Researcher: The target is an SprT-like domain-containing protein from Mycolicibacterium, possibly just one domain, and the binder is a nanobody.

Target sequence: MDPIEFAPFAQELIDEFLPGRGWRFRYDVEPERGGCCRYRDRTITMSRWLVTMWTDEAILDLLLHEIAHAIGREQHLVPPGSAAHGIEWRLLARSIGSRGQRWHYYPGLSDRWPGSEYRW

Starting nanobody: QVQLQESGGGLVQAGGSLRLSCAASGTIFSIKRSGWYRQAPGKERELVASITSSGFKIYADSVKGRFTISRDNAKNTVYLQMNSLKPEDTAVYYCAVAIRIGEDGLFFPFYWGQGTQVTVSS

Predicted starting complex, target first:
């Protein structure tokens, strides 16, 4: 998908799940990390290169993956001390339409390293 | 209490068309992002199409140009128009609707339909 078209869609989706909380979508230029959920400044980032390289469904899955982290934090649905991609997160992610997988193997920047993780 | 009723599935020949409907009923303040997913035997459930509250649409690459998602907010209903159907489209199709029950709340999980079978014969 065109990065210019995806950014407003991503922000609309964030606003649907996290209304009035100040969460923002931004691109980053990370060559290895697909996406990140930063709690401190309430920012979800995705590699702008992946938006041009991956399928629309893979990009949506990654965005929902990061949104699930934000929801888990805002609604206290992931207990303190739990693994970031543990069962509580996975059930939440699946409930909003993500596959709920810990890492994504997709063609592109990380296709040489099976099992690459996306950090938050 | 929220219920989703899917309809419009069935048996169709390759090249044919079907229109799936998913009507949400019960205590509903508003409907948010909605989508259609499908699951073939022995495979994981996969996204087919998604639509936002404002009408922004995303499709799986395998259905682009053949399927159209739409919604009718007045009827709390989501549609999937499926044209040029292929045998590989055979699956159980599930609607998923993020539903706001009350005026407050920050989290709108998907409510899932029970599924409707679509079978495309050659």
């Amino acid at each position: 998908m065109d990065p210019i078209e995806f950014a407003p869609f991503a922000q609309e989706l964030i606003d649907e799940f996290l209304p009035g909380r100040g969460w923002r979508f931004r691109y980053d230029v990370e060559p290895e990390r697909g996406g990140c959920c930063r709690y401190r400044d309430r920012t979800i980032t995705m590699s702008r290169w992946l938006v041009t390289m991956w399928t629309d469904e893979a990009i949506l899955d990654l965005l929902l993956h990061e949104i699930a982290h934000a929801i888990g934090r805002e609604q206290h649905l992931v207990p303190p001390g739990s693994a970031a991609h543990g069962i509580e997160w996975r059930l939440l992610a699946r409930s909003i339409g993500s596959r709920g997988q810990r890492w994504h193997y997709y063609p592109g920047l990380s296709d040489r390293w099976p099992g690459s993780e996306y950090r938050w | 209490q929220v219920q989703l009723q899917e309809s419009g599935g069935g048996l169709v020949q390759a090249g044919g068309s079907l229109r799936l409907s998913c009507a949400a009923s019960g205590t509903i303040f508003s409907i948010k992002r909605s989508g259609w997913y499908r699951q073939a035997p022995g495979k994981e459930r996969e996204l087919v199409a998604s639509i936002t509250s404002s009408g922004f649409k995303i499709y799986a690459d395998s259905v682009k140009g053949r399927f159209t998602i739409s919604r009718d907010n007045a009827k709390n209903t989501v549609y999937l128009q499926m044209n040029s159907l292929k045998p590989e489209d055979t699956a159980v199709y599930y609607c998923a609707v993020a539903i706001r029950i009350g005026e407050d709340g920050l989290f709108f999980p998907f409510y899932w339909g029970q599924g409707t079978q679509v079978t495309v014969s050659s």

Where is the site?

Modeller: On a mostly helical surface, including F9, E12, E16 and I96. Numbering is sequential along each chain, without an antibody scheme. All structures and effects here come from comparing computer predictions, not from measurement.

Researcher: The first design has I to L at position 58, in CDR2, where I58 rests against the target's M1, F9, D56 and L60. How does it bind compared with the parent sequence?

Modeller: More weakly, by prediction, so I58 stays. No reliable pose emerges. Leucine is equally hydrophobic but branches differently, so shape may matter.

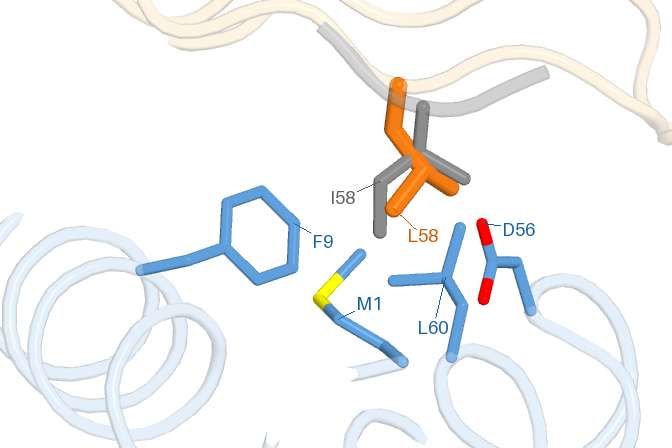
I to L at position 58 near the target's M1, F9, D56 and L60, with the old side chain gray, the new one orange and the target blue. The close-ups each come from a single predicted structure, whose polar contacts are dashed; the text counts only contacts that most of the models share.

Researcher: Take R to L at position 33, in CDR1. R33 touches the target's L13 and L64 and hydrogen-bonds with E16 and I96. Gain, loss or wash?

Modeller: A predicted gain, and this becomes the parent sequence. L33 meets the target's L13 and F17 and keeps the backbone bond to E16. These hydrophobic neighbours probably suit leucine better than a charged side chain.

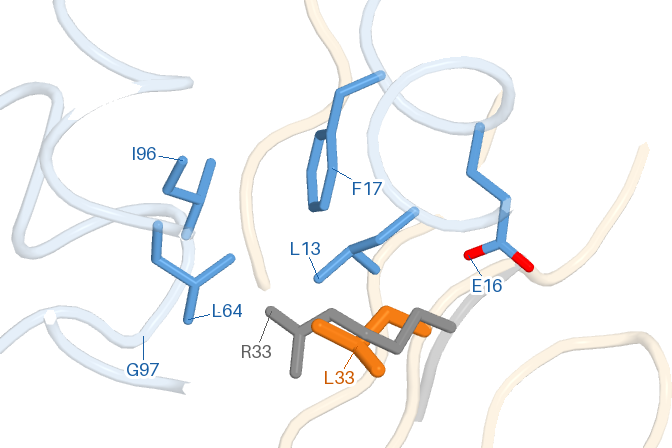
R to L at position 33, with the target's L13, E16, F17, L64 and I96.

Researcher: Does Y to K at position 59 tighten or loosen the modelled complex? Y59, in CDR2, only grazes the target's D56.

Modeller: It loosens it, so Y59 stays. Lysine grazes D56 too, and the contacts don't explain the loss.

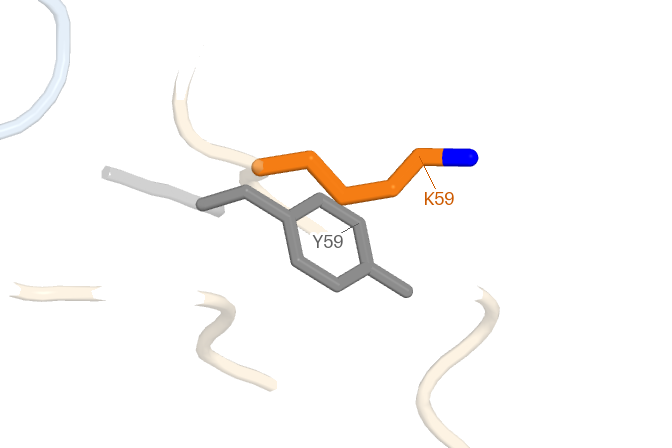
Y to K at position 59, with no target residue near enough to draw.

Researcher: S54 in CDR2 hydrogen-bonds to the target's E12 through side chain and backbone. How does S to I at position 54 compare?

Modeller: Predicted binding is far weaker, with no dependable pose, so S54 stays. Isoleucine has no hydroxyl to offer the carboxylate and may crowd it.

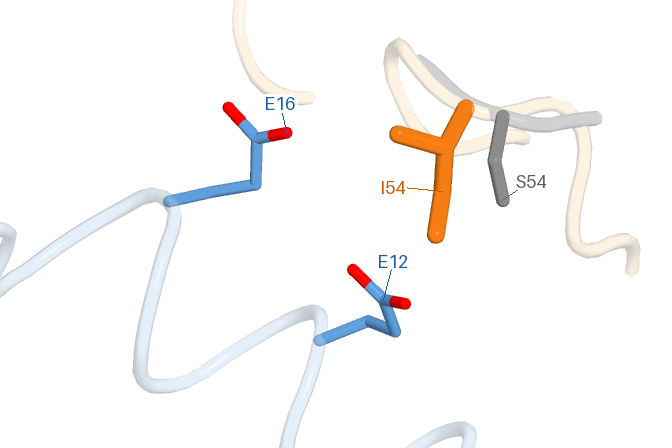
S to I at position 54, beside the target's E12 and E16.

Researcher: Now F to S at position 56 with F to Y at position 110. F56 touches the target's M1 and F9. F110, in CDR3, lies along the target's S95, I96 and G97, backbone-bonded to S95. Gain, loss or wash?

Modeller: A large predicted loss, and neither is kept. The pose is uncertain. Stripping the aromatic cover from F9 could be costly, but this design cannot separate the changes.

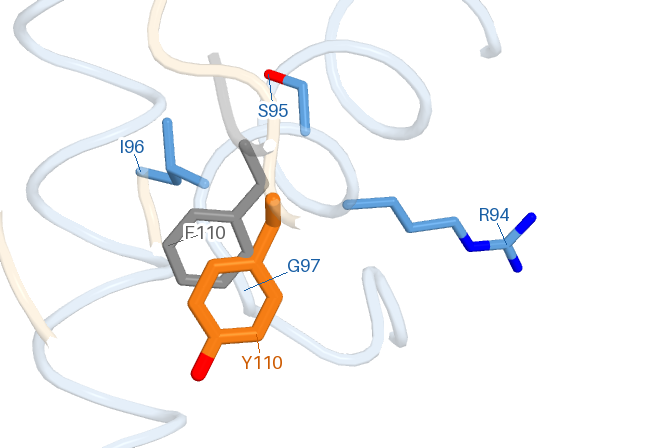
F to Y at position 110, with the target's R94 through G97.

Researcher: In CDR3, take L to D at position 106 with P to G at position 109. L106 brushes the target's Q75, and P109 brushes S95 and I96. Tighter or looser?

Modeller: Much tighter in the model, and both join the parent sequence. D106 still only brushes Q75, while G109 bonds backbone to backbone with S95. The pose shifts: the binder's K32 gains a salt bridge to E16 and contact with F17, while L33 loses its hold on both. Glycine brings flexibility and the backbone NH that proline lacks, which may help, though neither change is isolated.

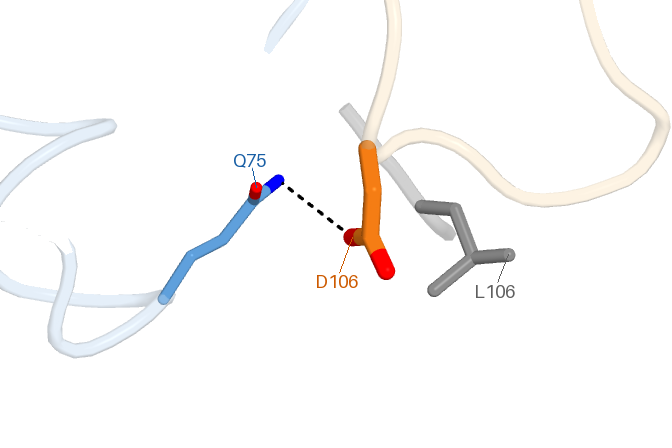
L to D at position 106, near the target's Q75.

Researcher: F108 in CDR3 now nestles among the target's F17, I71, S95 and I96. How does F to H at position 108 bind?

Modeller: More weakly, as predicted against the parent sequence, so F108 stays. Histidine keeps only F17 and I96, and K32's salt bridge disappears. A smaller, polar ring probably fills this hydrophobic patch less well.

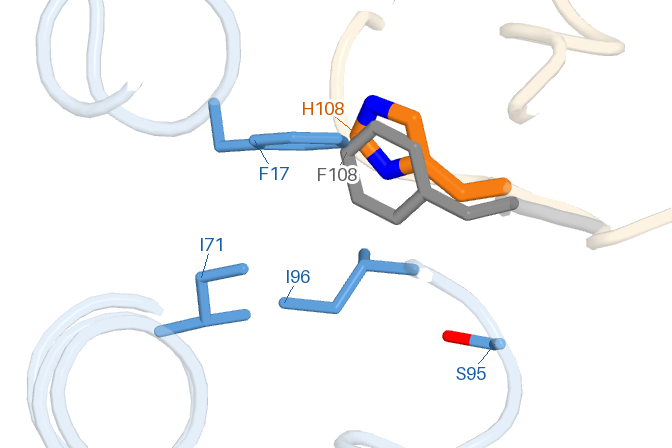
F to H at position 108, among the target's F17, I71, S95 and I96.

Researcher: What about S to T at position 53 with F to V at position 108? S53, in CDR2, hydrogen-bonds to the target's E16, and F108 fills that patch. Gain, loss or wash?

Modeller: A large computed loss, so both are dropped. T53 keeps serine's bonds, but V108 reaches only F17, and K32's bridge goes. That suggests valine is too short, though threonine may contribute.

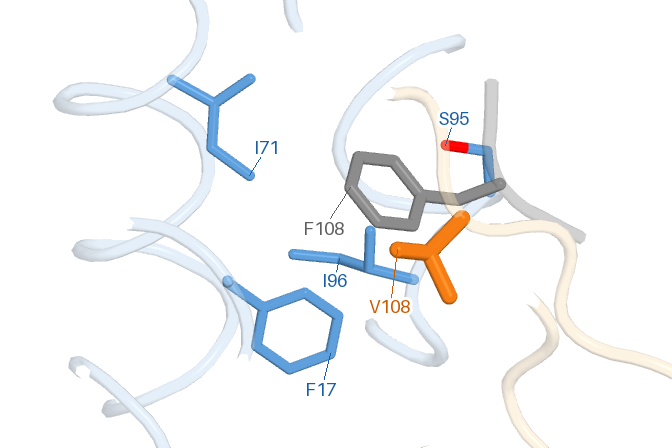
F to V at position 108, with the target's F17, I71, S95 and I96.

Researcher: Next, I to A at position 58 with F to Y at position 110. I58 touches the target's M1 and F9, and F110 touches I96 and G97 and bonds to S95. Tighter or looser?

Modeller: The modelled complex loosens greatly, and neither stays. A58 scarcely reaches F9, while Y110 loses I96 and the S95 bond. The binder's S53 also loses its backbone bond to E16. Poorer packing at either position could be responsible.

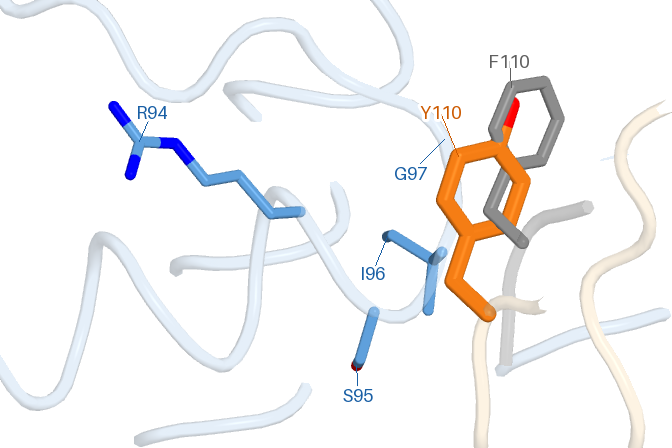
F to Y at position 110, beside the target's R94 through G97.

Researcher: How does Y to K at position 59 compare in the current parent sequence? Y59 still just skims the target's D56.

Modeller: It is predicted to bind about as well, and Y59 is retained. Lysine also just skims D56. The earlier penalty apparently depends on context, in a way the contacts don't reveal.

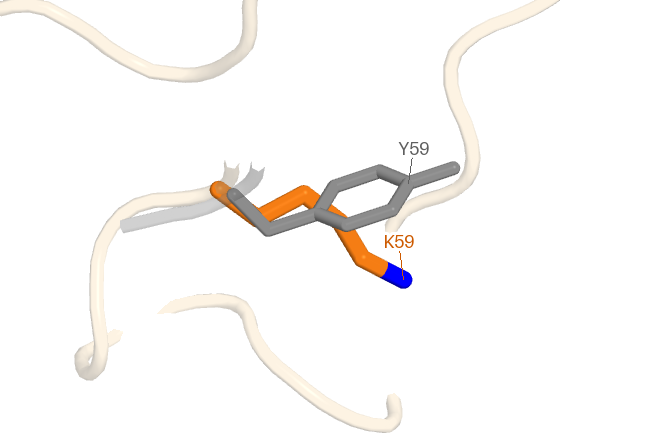
Y to K at position 59, with no target residue close enough to show.

Researcher: Take T to N at position 52 with F to Y at position 108. T52, in CDR2, sits against the target's F9 and E12, and F108 against F17, I71, S95 and I96. Gain, loss or wash?

Modeller: A large predicted loss, so both are discarded. No trustworthy pose appears. Each adds polarity beside hydrophobic residues, and either might be the cause.

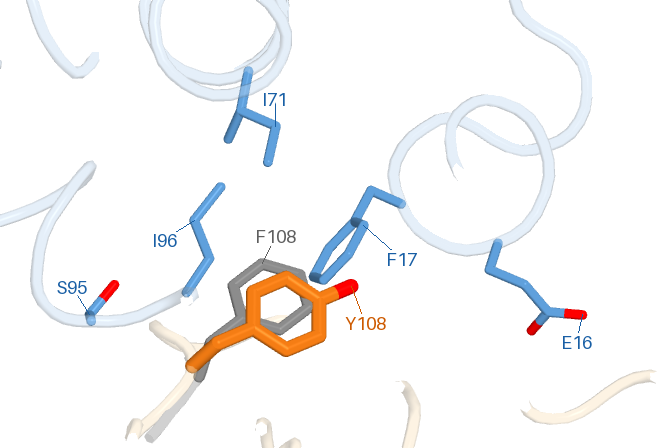
F to Y at position 108, near the target's E16, F17, I71, S95 and I96.

Researcher: Now D to Y at position 106 with F to I at position 110. D106 grazes the target's Q75, while F110 covers I96 and G97 and bonds to S95. Tighter or looser?

Modeller: Looser in the model, and the parent sequence stands. Y106 gains contact with I71 and Q75, while I110 keeps the S95 bond but loses I96. That loss may outweigh the gain, though the effects are entangled.

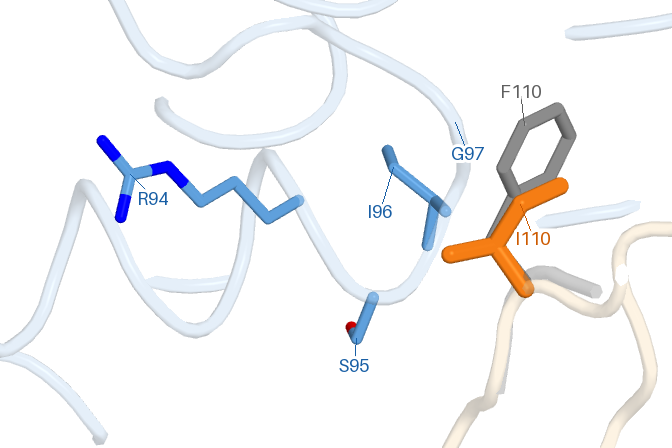
F to I at position 110, with the target's R94 through G97.

Researcher: A98 in CDR3 touches the target's I96. How does A to L at position 98 bind?

Modeller: Far more weakly, by prediction, so A98 stays. The pose is unresolved, and there is probably too little room for leucine.

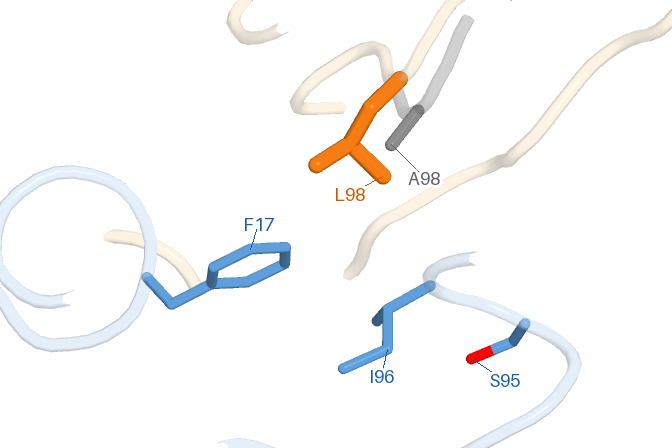
A to L at position 98, near the target's F17, S95 and I96.

Researcher: And F to I at position 108, replacing the ring that contacts the target's F17, I71, S95 and I96? Gain, loss or wash?

Modeller: A large computed loss, so F108 remains. Isoleucine touches F17 and I96 and forms a backbone bond to S95, but misses I71. The binder's salt bridges from K32 to E16 and K64 to E5 vanish. Hydrophobicity seems insufficient without the ring's reach and shape.

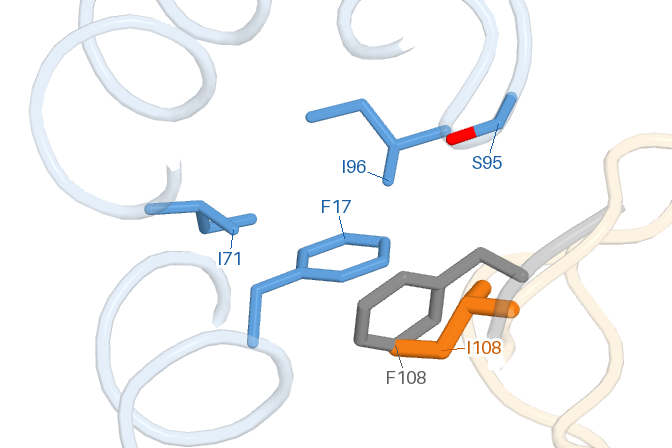
F to I at position 108, among the target's F17, I71, S95 and I96.

Researcher: Consider A to W at position 98 with F to L at position 110. Both old residues touch the target's I96, and F110 also meets S95 and G97. Tighter or looser?

Modeller: Much looser in the model, and neither is kept. There is no credible pose. Crowding by tryptophan would fit the leucine result at position 98, but L110 may share the blame.

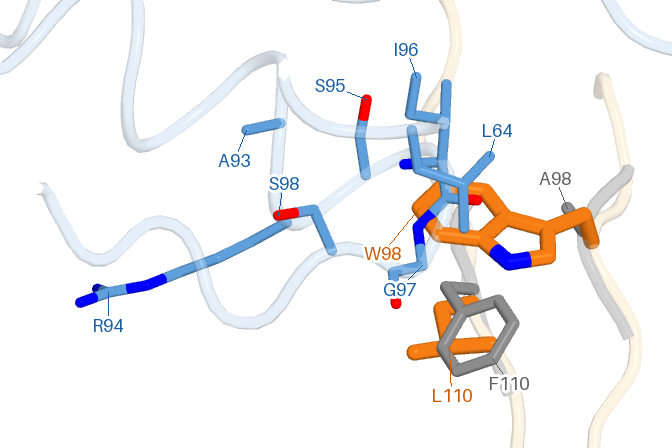
A to W at position 98 and F to L at position 110, laid onto the parent sequence's pose near the target's L64 and A93 through S98.

Researcher: G105 in CDR3 makes a backbone hydrogen bond to the target's Q75. How does G to M at position 105 compare?

Modeller: Predicted binding is about the same, and G105 stays. Methionine makes no lasting contact, so that bond probably contributes little.

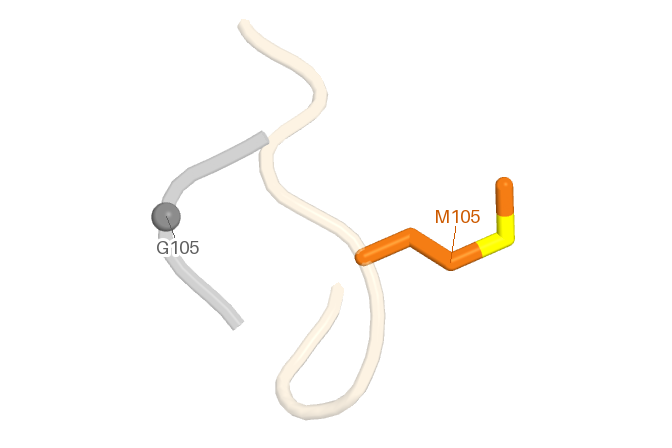
G to M at position 105, with the old binder laid onto the new pose and no target residue near enough to draw.

Researcher: Take S to G at position 53, where serine's side chain and backbone both bond to the target's E16. Gain, loss or wash?

Modeller: A predicted gain, which enters the parent sequence. G53 keeps the backbone bond, and the binder's S54 adds its own to E16. Glycine may let the loop settle around the carboxylate.

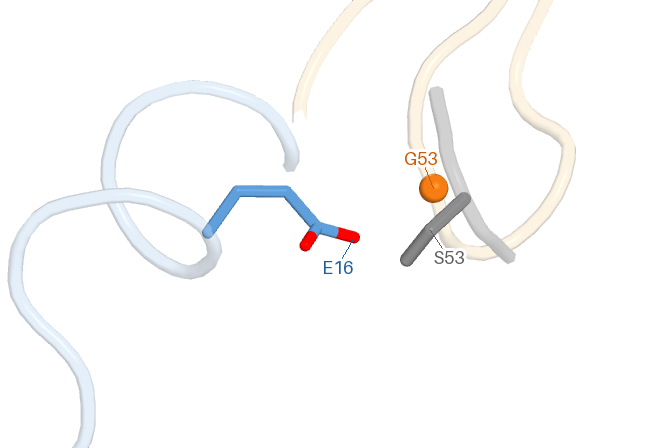
S to G at position 53, beside the target's E16.

Researcher: Does F to Y at position 110 alone tighten or loosen the complex? F110 lies along the target's S95, I96 and G97, backbone-bonded to S95.

Modeller: Neither; the modelled binding is essentially unchanged, and F110 stays. Tyrosine keeps the same contacts. That casts suspicion on its earlier partners, S56 and A58, although the parent sequences differ.

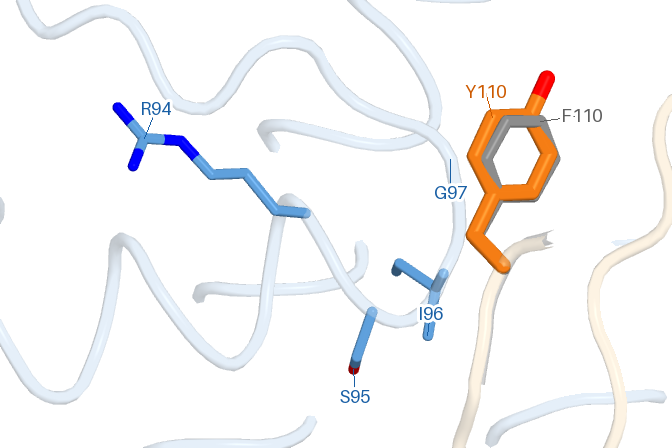
F to Y at position 110, along the target's R94 through G97.

Researcher: Which design is best overall, and what does this target want?

Modeller: The best carries L33, G53, D106 and G109. It is predicted to bind far better than the start, with a confidently modelled interface.

Its sequence: QVQLQESGGGLVQAGGSLRLSCAASGTIFSIKLSGWYRQAPGKERELVASITGSGFKIYADSVKGRFTISRDNAKNTVYLQMNSLKPEDTAVYYCAVAIRIGEDGDFFGFYWGQGTQVTVSS

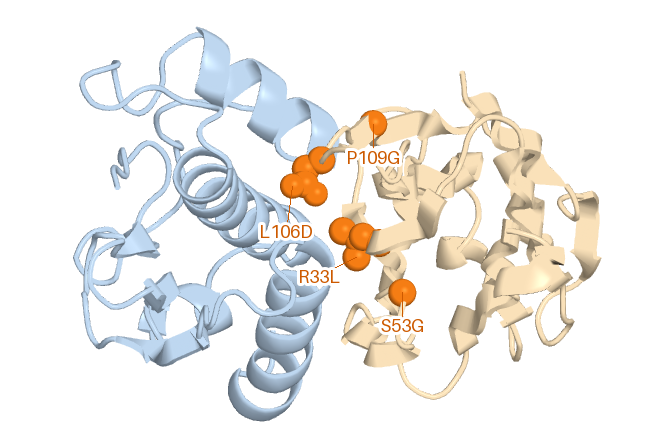
The whole final complex, with the target pale blue, the binder pale orange and the changed side chains as orange spheres.

The predictions favor closely fitted hydrophobic side chains: the binder's L33 against the target's L13, L60 and L64, I58 and probably F56 and T52 against F9, and F108 among F17, I71 and I96. Position 110 accepts phenylalanine or tyrosine, and position 98 appears to need a small residue.

For polar contacts, they favor G53 and S54 hydrogen-bonding around the target's E12 and E16, K32 pairing with E16, and the backbones of G109 and F110 bonding to S95. G109 arrives with D106, so their credit is shared.

They disfavor bulk at position 98, isoleucine at 54, leucine at 58, and smaller or more polar side chains at 108. Positions 59 and 105 seem to offer little.